Client: The target is a DUF6673 domain-containing protein from Clostridium, possibly just one domain of it: MIKINGVEFEFDPFDADEVEKGEKELEKVARKLENPPKNLKSKSESIRYTVKCVGDFLNAVLGEDAAEKVFKGKANFRIAMKAFIEMKEEMVKQDIELEKYMENKLGKYSPNRLERRKNNFNKNKRR

The starting nanobody, numbered sequentially like the target, is: QVQLQESGGGLVQAGGSLRLSCAASGNISNIFFMGWYRQAPGKEREFVAAIFWMGITLYADSVKGRFTISRDNAKNTVYLQMNSLKPEDTAVYYCASGFRGYWGQGTQVTVSS

Structure prediction before any mutation:
Amino acid sequence: MIKINGVEFEFDPFDADEVEKGEKELEKVARKLENPPKNLKSKSESIRYTVKCVGDFLNAVLGEDAAEKVFKGKANFRIAMKAFIEMKEEMVKQDIELEKYMENKLGKYSPNRLERRKNNFNKNKRR
Amino acid sequence: QVQLQESGGGLVQAGGSLRLSCAASGNISNIFFMGWYRQAPGKEREFVAAIFWMGITLYADSVKGRFTISRDNAKNTVYLQMNSLKPEDTAVYYCASGFRGYWGQGTQVTVSS
């Protein structure tokens, strides 16, 4: 379970298929946000475009109603960017509790699939 | 590609202040946002603050009211003014830019009791 703008969703950052989909959708939304349509003529239009891009990203990764639940019917730039940042952080999250359990039960076992693990000083603390 | 250079970290007593700087260079004309993350020993890297191309700012709840992010467009530099520092703010602070995760090298901030 993860929280995005206070709303809980099912997402497993250690599941290969979920992470792969999340990464592909993140790259897609990043391209759209970095290359907006040239004919956005107002702050309001720019905000609506941004909110739509983030909403499409959330729906693709978290389920078709995710944007509605997170945005609560508002086209709000701050809400959209906070949701985007939170989702990006959840996608790279490490399982500190599992690492702590394995250190206590199995010694210094290091799971092979934690490519985005915390820096080495945390990992080496129990040598 | 975007290059990020952090500076301004150091040791400070609780209640004190520090100002971090992040100078951006390279292909910076399309930077959508710049911001700060931090990572304390034994913890995951967490979001601190961001400033977007429209000048809109966003803060983590834990720093809101104490930290201020600002941008100097002429210098392509983002600042993080950190006031009322607490020992819990001790971390390596990373400047970040863009959705593709350009990161600086990090600067240590240590807040002593």
């Amino acid at each position: 379970m993860i929280k995005i703008n206070g709303v809980e969703f099912e997402f497993d950052p250690f599941d290969a298929d979920e992470v792969e989909k999340g990464e592909k959708e993140l790259e897609k939304v990043a391209r759209k946000l970095e290359n907006p349509p040239k004919n956005l003529k107002s702050k309001s239009e720019s905000i609506r475009y941004t909110v739509k891009c983030v909403g499409d990203f959330l729906n693709a990764v978290l389920g078709e109603d995710a944007a509605e639940k997170v945005f609560k019917g508002k086209a709000n730039f701050r809400i959209a960017m906070k949701a985007f940042i939170e989702m990006k952080e959840e996608m790279v999250k490490q399982d500190i509790e599992l690492e702590k359990y394995m250190e206590n039960k199995l010694g210094k076992y290091s799971p092979n699939r934690l490519e985005r693990r915390k820096n080495n000083f945390n990992k080496n603390k129990r040598r | 590609q975007v290059q990020l250079q952090e500076s301004g970290g150091g040791l400070v007593q609780a209640g004190g202040s520090l100002r971090l700087s992040c100078a951006a260079s390279g292909n910076i004309s399309n930077i959508f946002f710049m911001g700060w993350y931090r990572q304390a020993p034994g913890k995951e890297r967490e979001f601190v603050a961001a400033i977007f191309w429209m000048g809109i700012t966003l803060y983590a709840d834990s720093v809101k009211g104490r930290f201020t992010i600002s941008r100097d467009n002429a210098k392509n530099t983002v600042y993080l003014q950190m006031n009322s520092l607490k020992p819990e703010d001790t971390a390596v602070y990373y400047c970040a830019s863009g959705f593709r995760g350009y990161w600086g090298q990090g600067t240590q901030v240590t807040v002593s009791s």

Consultant: All structures and binding outcomes here are computer predictions rather than measurements.

Client: The first round pairs M54F in CDR2 with G98D in CDR3. What happens?

Consultant: The binder's Met54 rests against the target's Lys43, while Gly98 has no steady contact. The pair is predicted to bind worse, so the starting design stays. No reliable pose emerges, which leaves the cause open.

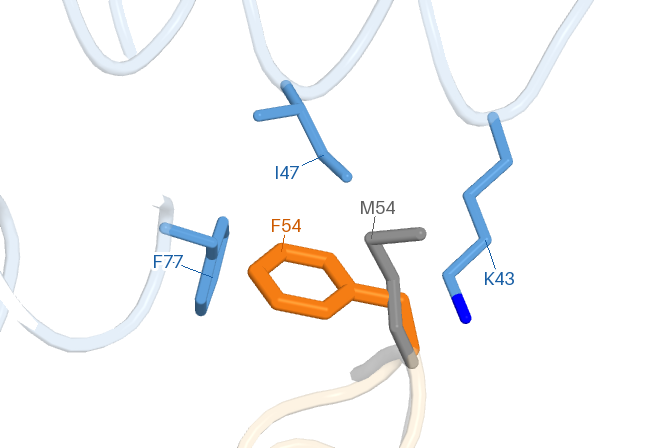
M54F near target Lys43, Ile47 and Phe77, overlaid on the earlier pose, with the old side chain gray, the new one orange and target residues blue. In every panel, a dashed line is a polar contact in that particular model; only those that persist from model to model count as bonds in the text.

Client: What about R100Y? That CDR3 arginine forms salt bridges with the target's Glu27 and Glu34.

Consultant: Predicted binding is about the same, and the mutation is not kept. Tyr100 lies against Glu34, so in this version of the loop, ring packing may make up for the lost charge pairing.

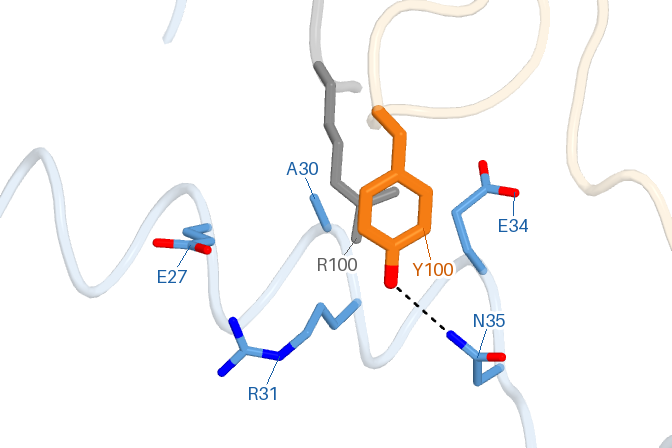
R100Y beside target Glu27, Ala30, Arg31 and Glu34.

Client: And M54F together with I56L, both in CDR2?

Consultant: Met54 touches the target's Lys43, and Ile56 sits against its Phe77 and Arg78. This variant is predicted to bind worse than the start and is dropped. Without a dependable pose, I cannot single out either mutation.

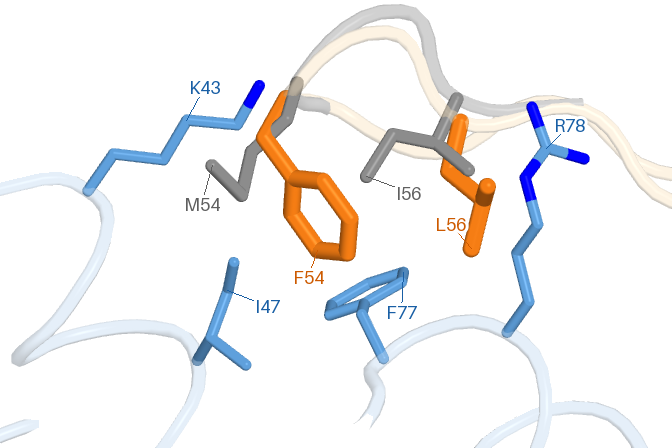
M54F and I56L overlaid on the earlier pose, near target Lys43, Ile47, Phe77 and Arg78.

Client: Next come S97Y and G101D, at CDR3 positions with no steady hold on the target. How do they fare?

Consultant: Together they are predicted to bind better, making this the best design so far. Asp101 forms a salt bridge with the target's Lys88, while Tyr97 finds no lasting partner. The charge pair is a plausible reason, though the mutations are not tried separately.

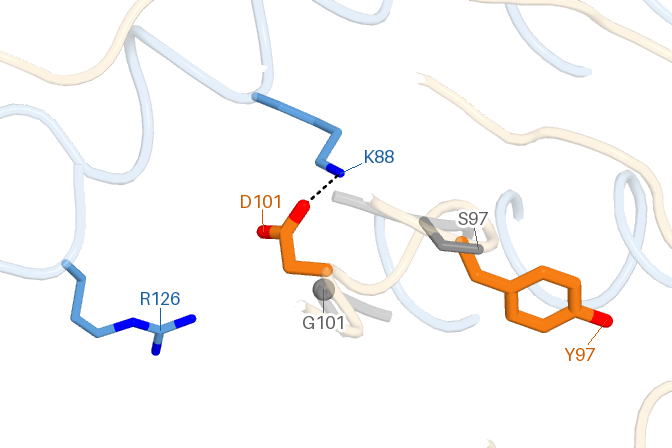
G101D and S97Y, shown with target Lys88 and Arg126.

Client: What does F99L do on that background?

Consultant: Phe99 in CDR3 lies against the target's Ala30, Leu33, Glu34, Met81 and Phe84, with a backbone hydrogen bond to Glu34. With leucine the design is predicted to bind better, so it carries forward. Leu99 keeps those contacts except Met81 and adds a backbone hydrogen bond to Lys88. The pose shifts, and the binder's Asp61 pairs with the target's Lys82. A smaller hydrophobic side chain may let the loop settle more comfortably between the helices.

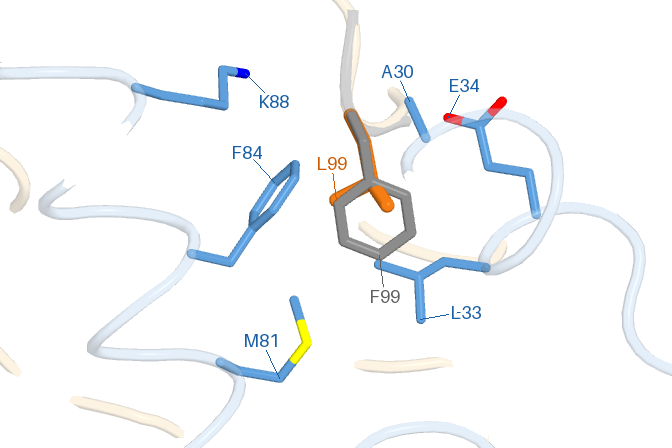
F99L among target Ala30, Leu33, Glu34, Met81, Phe84 and Lys88.

Client: In CDR1, Phe32 now touches the target's Leu33, Glu34 and Met81. How about F32Y?

Consultant: It is predicted to bind worse than the best design so far and is set aside. Tyr32 keeps Leu33 and Glu34 but exchanges Met81 for Pro36. Perhaps the added hydroxyl steers the ring away from the nonpolar methionine.

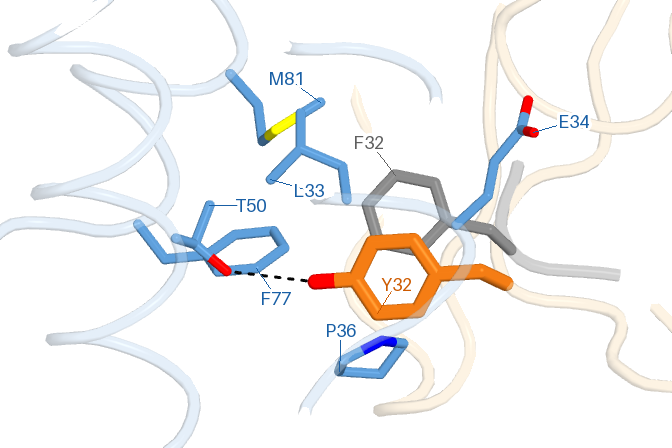
F32Y with target Leu33, Glu34, Pro36 and Met81.

Client: And F52I, where the CDR2 ring meets the target's Phe77 and Met81?

Consultant: We keep the phenylalanine, because isoleucine is predicted to bind worse. Ile52 touches the same residues, but the binder's Leu58 and Asp61 both lose the target's Lys82. New contacts from the binder's Tyr94 and Trp103 to the target's Phe121 apparently do not compensate. A broad ring may support this part of the interface better than a branched chain.

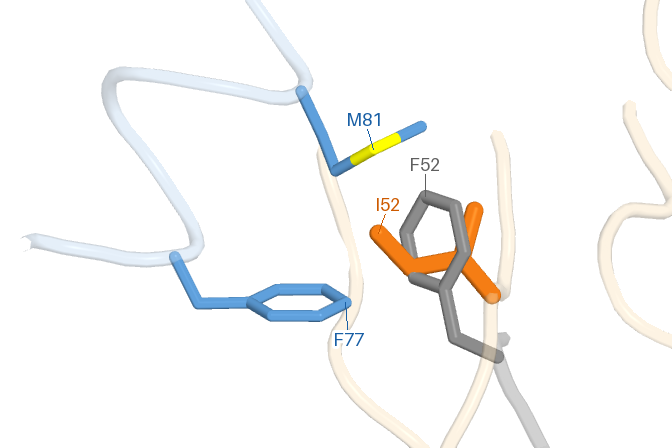
F52I against target Phe77 and Met81.

Client: What if F32I is combined with I56L?

Consultant: Phe32 contacts the target's Leu33, Glu34 and Met81, and Ile56 its Phe77 and Arg78. The combination is predicted to bind worse and goes no further. In a shifted pose, Ile32 only grazes Pro36, and Leu56 trades Arg78 for Lys43. The binder's Arg100 also approaches the target's similarly charged Arg31. Lost packing and repulsion could both contribute.

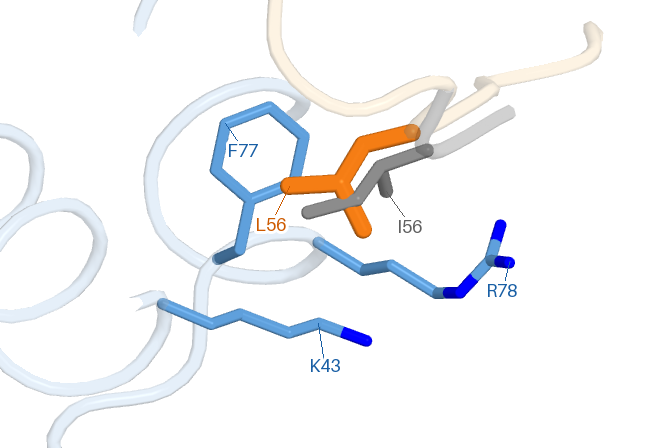
I56L near target Lys43, Phe77 and Arg78.

Client: Trp53 in CDR2 leans on the target's Ser46. What does W53L change?

Consultant: There is no real difference in predicted binding, so tryptophan stays. Leu53 has no steady contact, the pose moves, and the binder's Met54, Leu58 and Asp61 let go of the target's Lys43, Met81 and Lys82, respectively. The contacts do not explain why this costs so little.

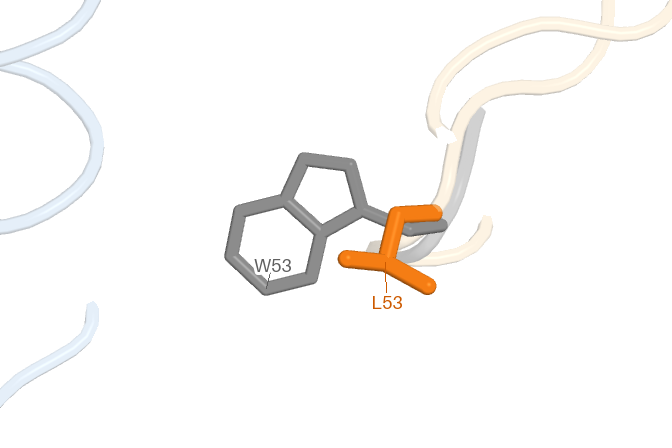
W53L, with the old binder laid onto the new pose and no target residue near enough to draw.

Client: How about L58N with L99F?

Consultant: Leu58 in CDR2 rests on the target's Met81 and Lys82. Leu99 nestles among its Ala30, Leu33, Glu34 and Phe84, with backbone hydrogen bonds to Glu34 and Lys88. The variant is predicted to bind far worse and is discarded. It has no trustworthy pose. Earlier designs tolerate Phe99, so I suspect polar Asn58 adds to the cost of undoing F99L.

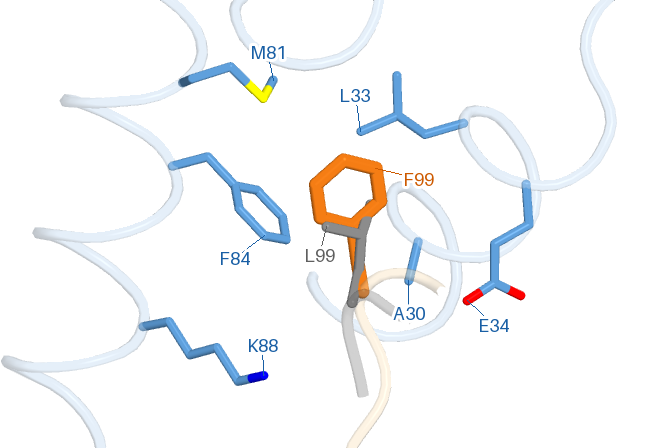
L99F among target Ala30, Leu33, Glu34, Met81, Phe84 and Lys88.

Client: The binder's Phe33, in CDR1, only brushes the target's Ile85. What comes of F33W?

Consultant: Predicted binding holds roughly level, and the mutation is not adopted. Trp33 just skims the target's Lys88, while the binder's Met54 and Leu99 lose their packing against Lys43 and Glu34. The larger ring seems to find nothing useful to fill.

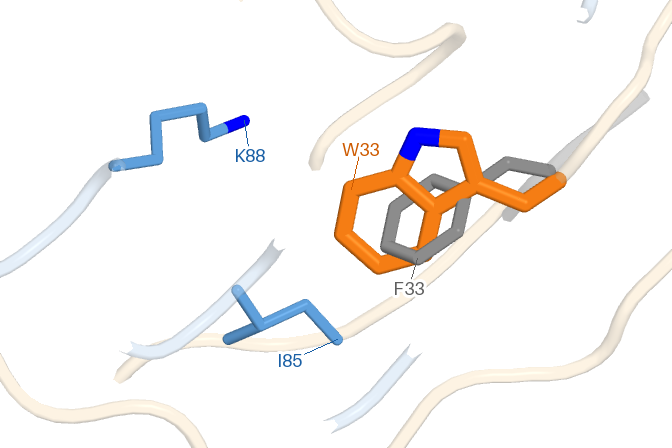
F33W near target Ile85 and Lys88.

Client: And L58D with L99D?

Consultant: Leu58 covers the target's Met81 and Lys82, and Leu99 occupies the patch around its Ala30, Leu33, Glu34 and Phe84. This pair is predicted to bind far worse, so both leucines remain. No convincing pose forms. Burying carboxylates against nonpolar surfaces is probably costly, and Glu34 could repel Asp99, but the effects cannot be separated.

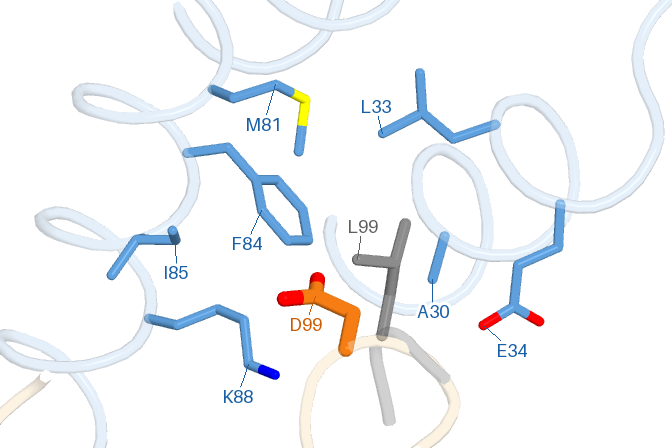
L99D overlaid on the earlier pose, near target Ala30, Leu33, Glu34 and Phe84.

Client: What about I56L with L99F, given Ile56 on the target's Phe77 and Arg78, and Leu99 in that same patch?

Consultant: The result is predicted to bind worse and is not kept. The pose shifts, with Leu56 swapping Arg78 for Lys43 and Phe99 gaining Met81 but losing Glu34. The binder's Phe47 also loses its backbone hydrogen bond to the target's Glu89, and Met54 leaves Lys43. Reversing F99L could account for the decline, so Leu56's share is unclear.

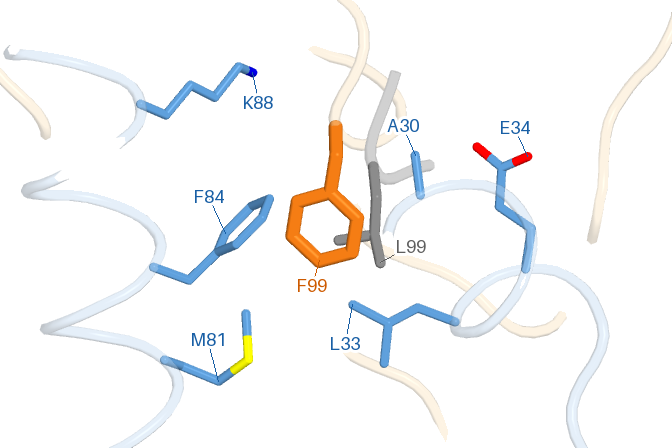
L99F with target Ala30, Leu33, Glu34, Met81, Phe84 and Lys88.

Client: Now G98I and D101Y. Gly98 hardly reaches the target's Glu34, and Asp101 has its salt bridge to Lys88. What is the outcome?

Consultant: This design is predicted to bind far better and becomes the best design so far. Ile98 packs against the target's Phe84 and Ile85, Tyr101 against its Leu26, Lys88 and Val92, and both make hydrogen bonds with Lys88 involving backbone atoms. As the pose shifts, the binder's Phe33 reaches Met81, Trp53 reaches Ile47 and Tyr97 hydrogen-bonds to Glu34, although Phe32, Phe47 and Leu58 each give up some contact. Covering more hydrophobic surface probably outweighs the salt bridge, with the credit belonging to the pair.

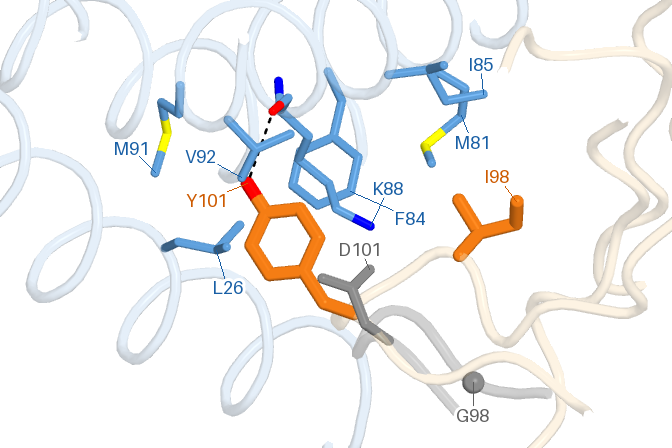
D101Y and G98I with target Leu26, Phe84, Ile85, Lys88 and Val92.

Client: From there, what do F33Y and M54F do? The old side chains touch the target's Met81 and Lys43, respectively.

Consultant: The pair is predicted to bind better, and both carry forward. Tyr33 and Phe54 keep the same partners, and the binder's framework residue Glu44 gains contact with the target's Lys93. That hardly explains the improvement. Still, M54F also appears in two earlier losing pairs, so a mutation should be judged in its context.

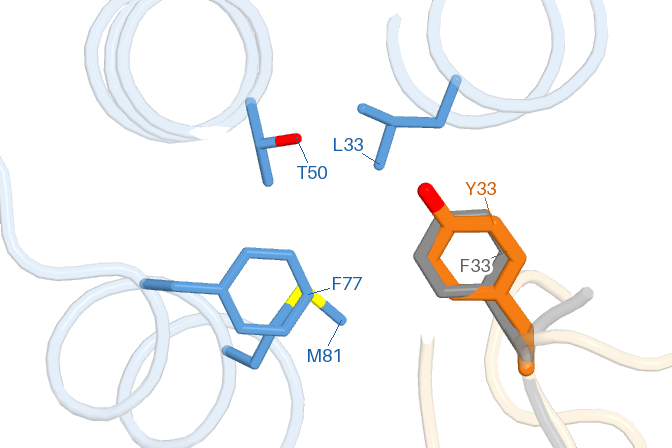
F33Y near target Leu33, Thr50, Phe77 and Met81.

Client: How about F54W with Y97E?

Consultant: Phe54 rests on the target's Lys43, and Tyr97 both packs against and hydrogen-bonds to its Glu34. Predicted to bind worse, the variant is left behind. Trp54 spreads onto Ser46, Ile47 and Phe77, but Glu97 puts a negative charge beside Glu34. The pose shifts, and although the binder's Arg45 gains a salt bridge to the target's Glu89, Tyr101 loses Leu26 and its hydrogen bond to Lys88. Repulsion may unsettle CDR3, though Trp54 could also contribute.

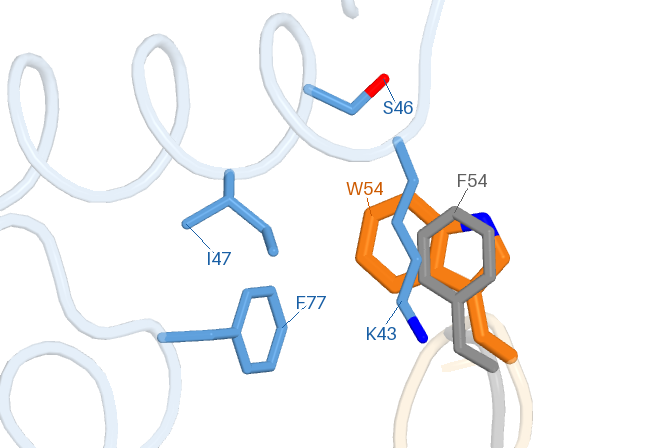
F54W beside target Lys43, Ser46, Ile47 and Phe77.

Client: And Y33M with Y101D? Tyr33 touches the target's Met81, and Tyr101 its Leu26, Lys88 and Val92.

Consultant: Both tyrosines stay, as this version is predicted to bind far worse. Met33 contacts Met81 and Phe84, while Asp101 restores the Lys88 salt bridge but leaves Leu26 and Val92. In the altered pose, the binder's Ile98 also loses Phe84, and its Tyr37 loses Glu89. This fits a preference for a ring at position 101, without clearing Met33.

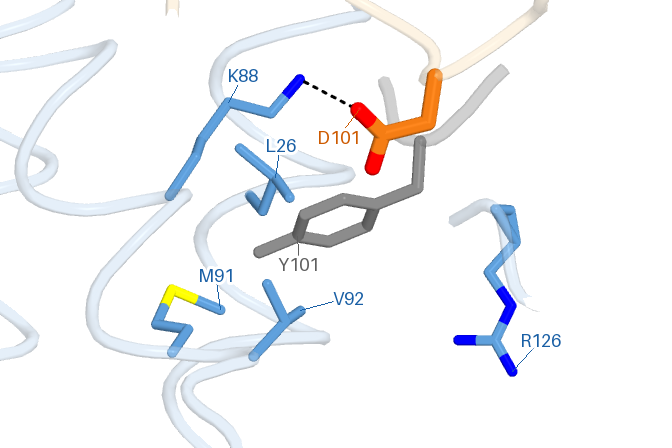
Y101D with target Leu26, Lys88, Met91 and Val92.

Client: What happens with L58I and R100H?

Consultant: Leu58 now lies against the target's Arg78 and Lys82. Arg100 forms salt bridges with its Glu27 and Glu34, touches Ala30, sits near Arg31 and makes a backbone hydrogen bond to Lys88. The pair is predicted to bind far worse and is rejected. Ile58 keeps its partners and adds Met81. His100 hydrogen-bonds to Glu34 and retains the backbone bond, but the salt bridges vanish, making it the likelier cause.

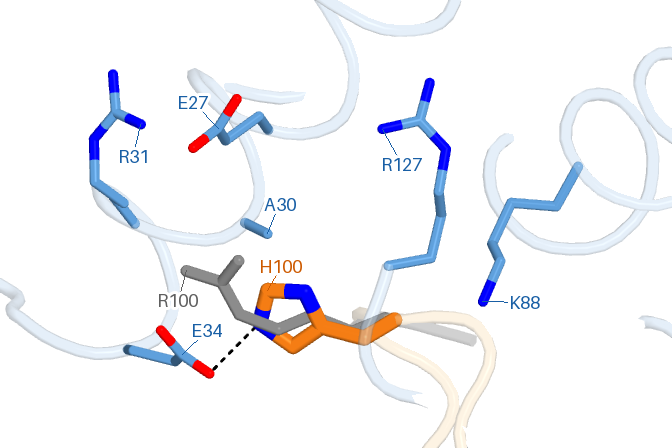
R100H near target Glu27, Ala30, Arg31, Glu34 and Lys88.

Client: And R100L alone, replacing that same arginine between the target's Glu27 and Glu34?

Consultant: It too is predicted to bind far worse, so arginine stays. Leu100 keeps Ala30 and the backbone bond to Lys88 but cannot pair with the glutamates, and the binder's Glu44 loses the target's Lys93. Since R100Y makes little difference earlier, either the remodelled loop depends more on the charge, or tyrosine compensates in a way leucine cannot.

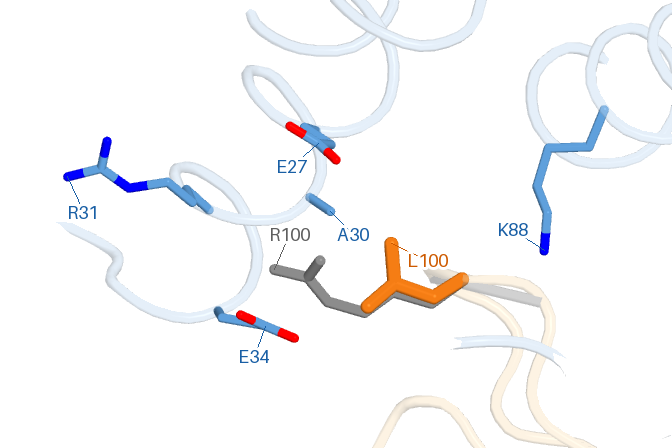
R100L near target Glu27, Ala30, Arg31, Glu34 and Lys88.

Client: Which design is best overall?

Consultant: The one from round fifteen, carrying F33Y, M54F, S97Y, G98I, F99L and G101Y. It has a confidently modelled interface and is predicted to bind far better than the start. Its sequence is: QVQLQESGGGLVQAGGSLRLSCAASGNISNIFYMGWYRQAPGKEREFVAAIFWFGITLYADSVKGRFTISRDNAKNTVYLQMNSLKPEDTAVYYCAYILRYYWGQGTQVTVSS

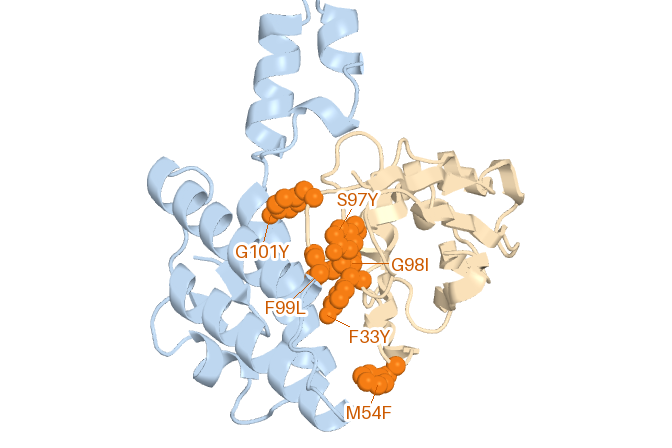
The final complex, with the target pale blue, the binder pale orange and side chains that differ from the start as orange spheres.

Client: So what does this target want from a binder?

Consultant: The predictions favor a CDR3 that covers the target's nonpolar helical surface: Ile98 on Phe84 and Ile85, the compact Leu99 on Leu33 and Phe84, and aromatic Tyr101 on Leu26 and Val92, with hydrogen bonds to Lys88 along the loop. Beside these, they favor positively charged Arg100 facing the target's Glu27 and Glu34, and the uncharged hydrogen-bonding Tyr97 at Glu34.

In the other loops, they favor rings at binder positions 33, 52 and 54, against the target's Met81, Phe77 and Lys43, with Phe32 retained and aliphatic side chains at 56 and 58. The binder's framework extends the interface, with Tyr37, Glu44, Arg45 and Phe47 reaching the target's stretch from Ile85 to Ile96 and its Phe121.

They disfavor tyrosine at binder position 32, isoleucine at 52, phenylalanine at 99 and leucine at 100. On the weaker evidence of paired mutations, they also argue against leucine at 56, polar residues at 58, histidine at 100, and acidic side chains at 97, 98, 99 or in place of Tyr101.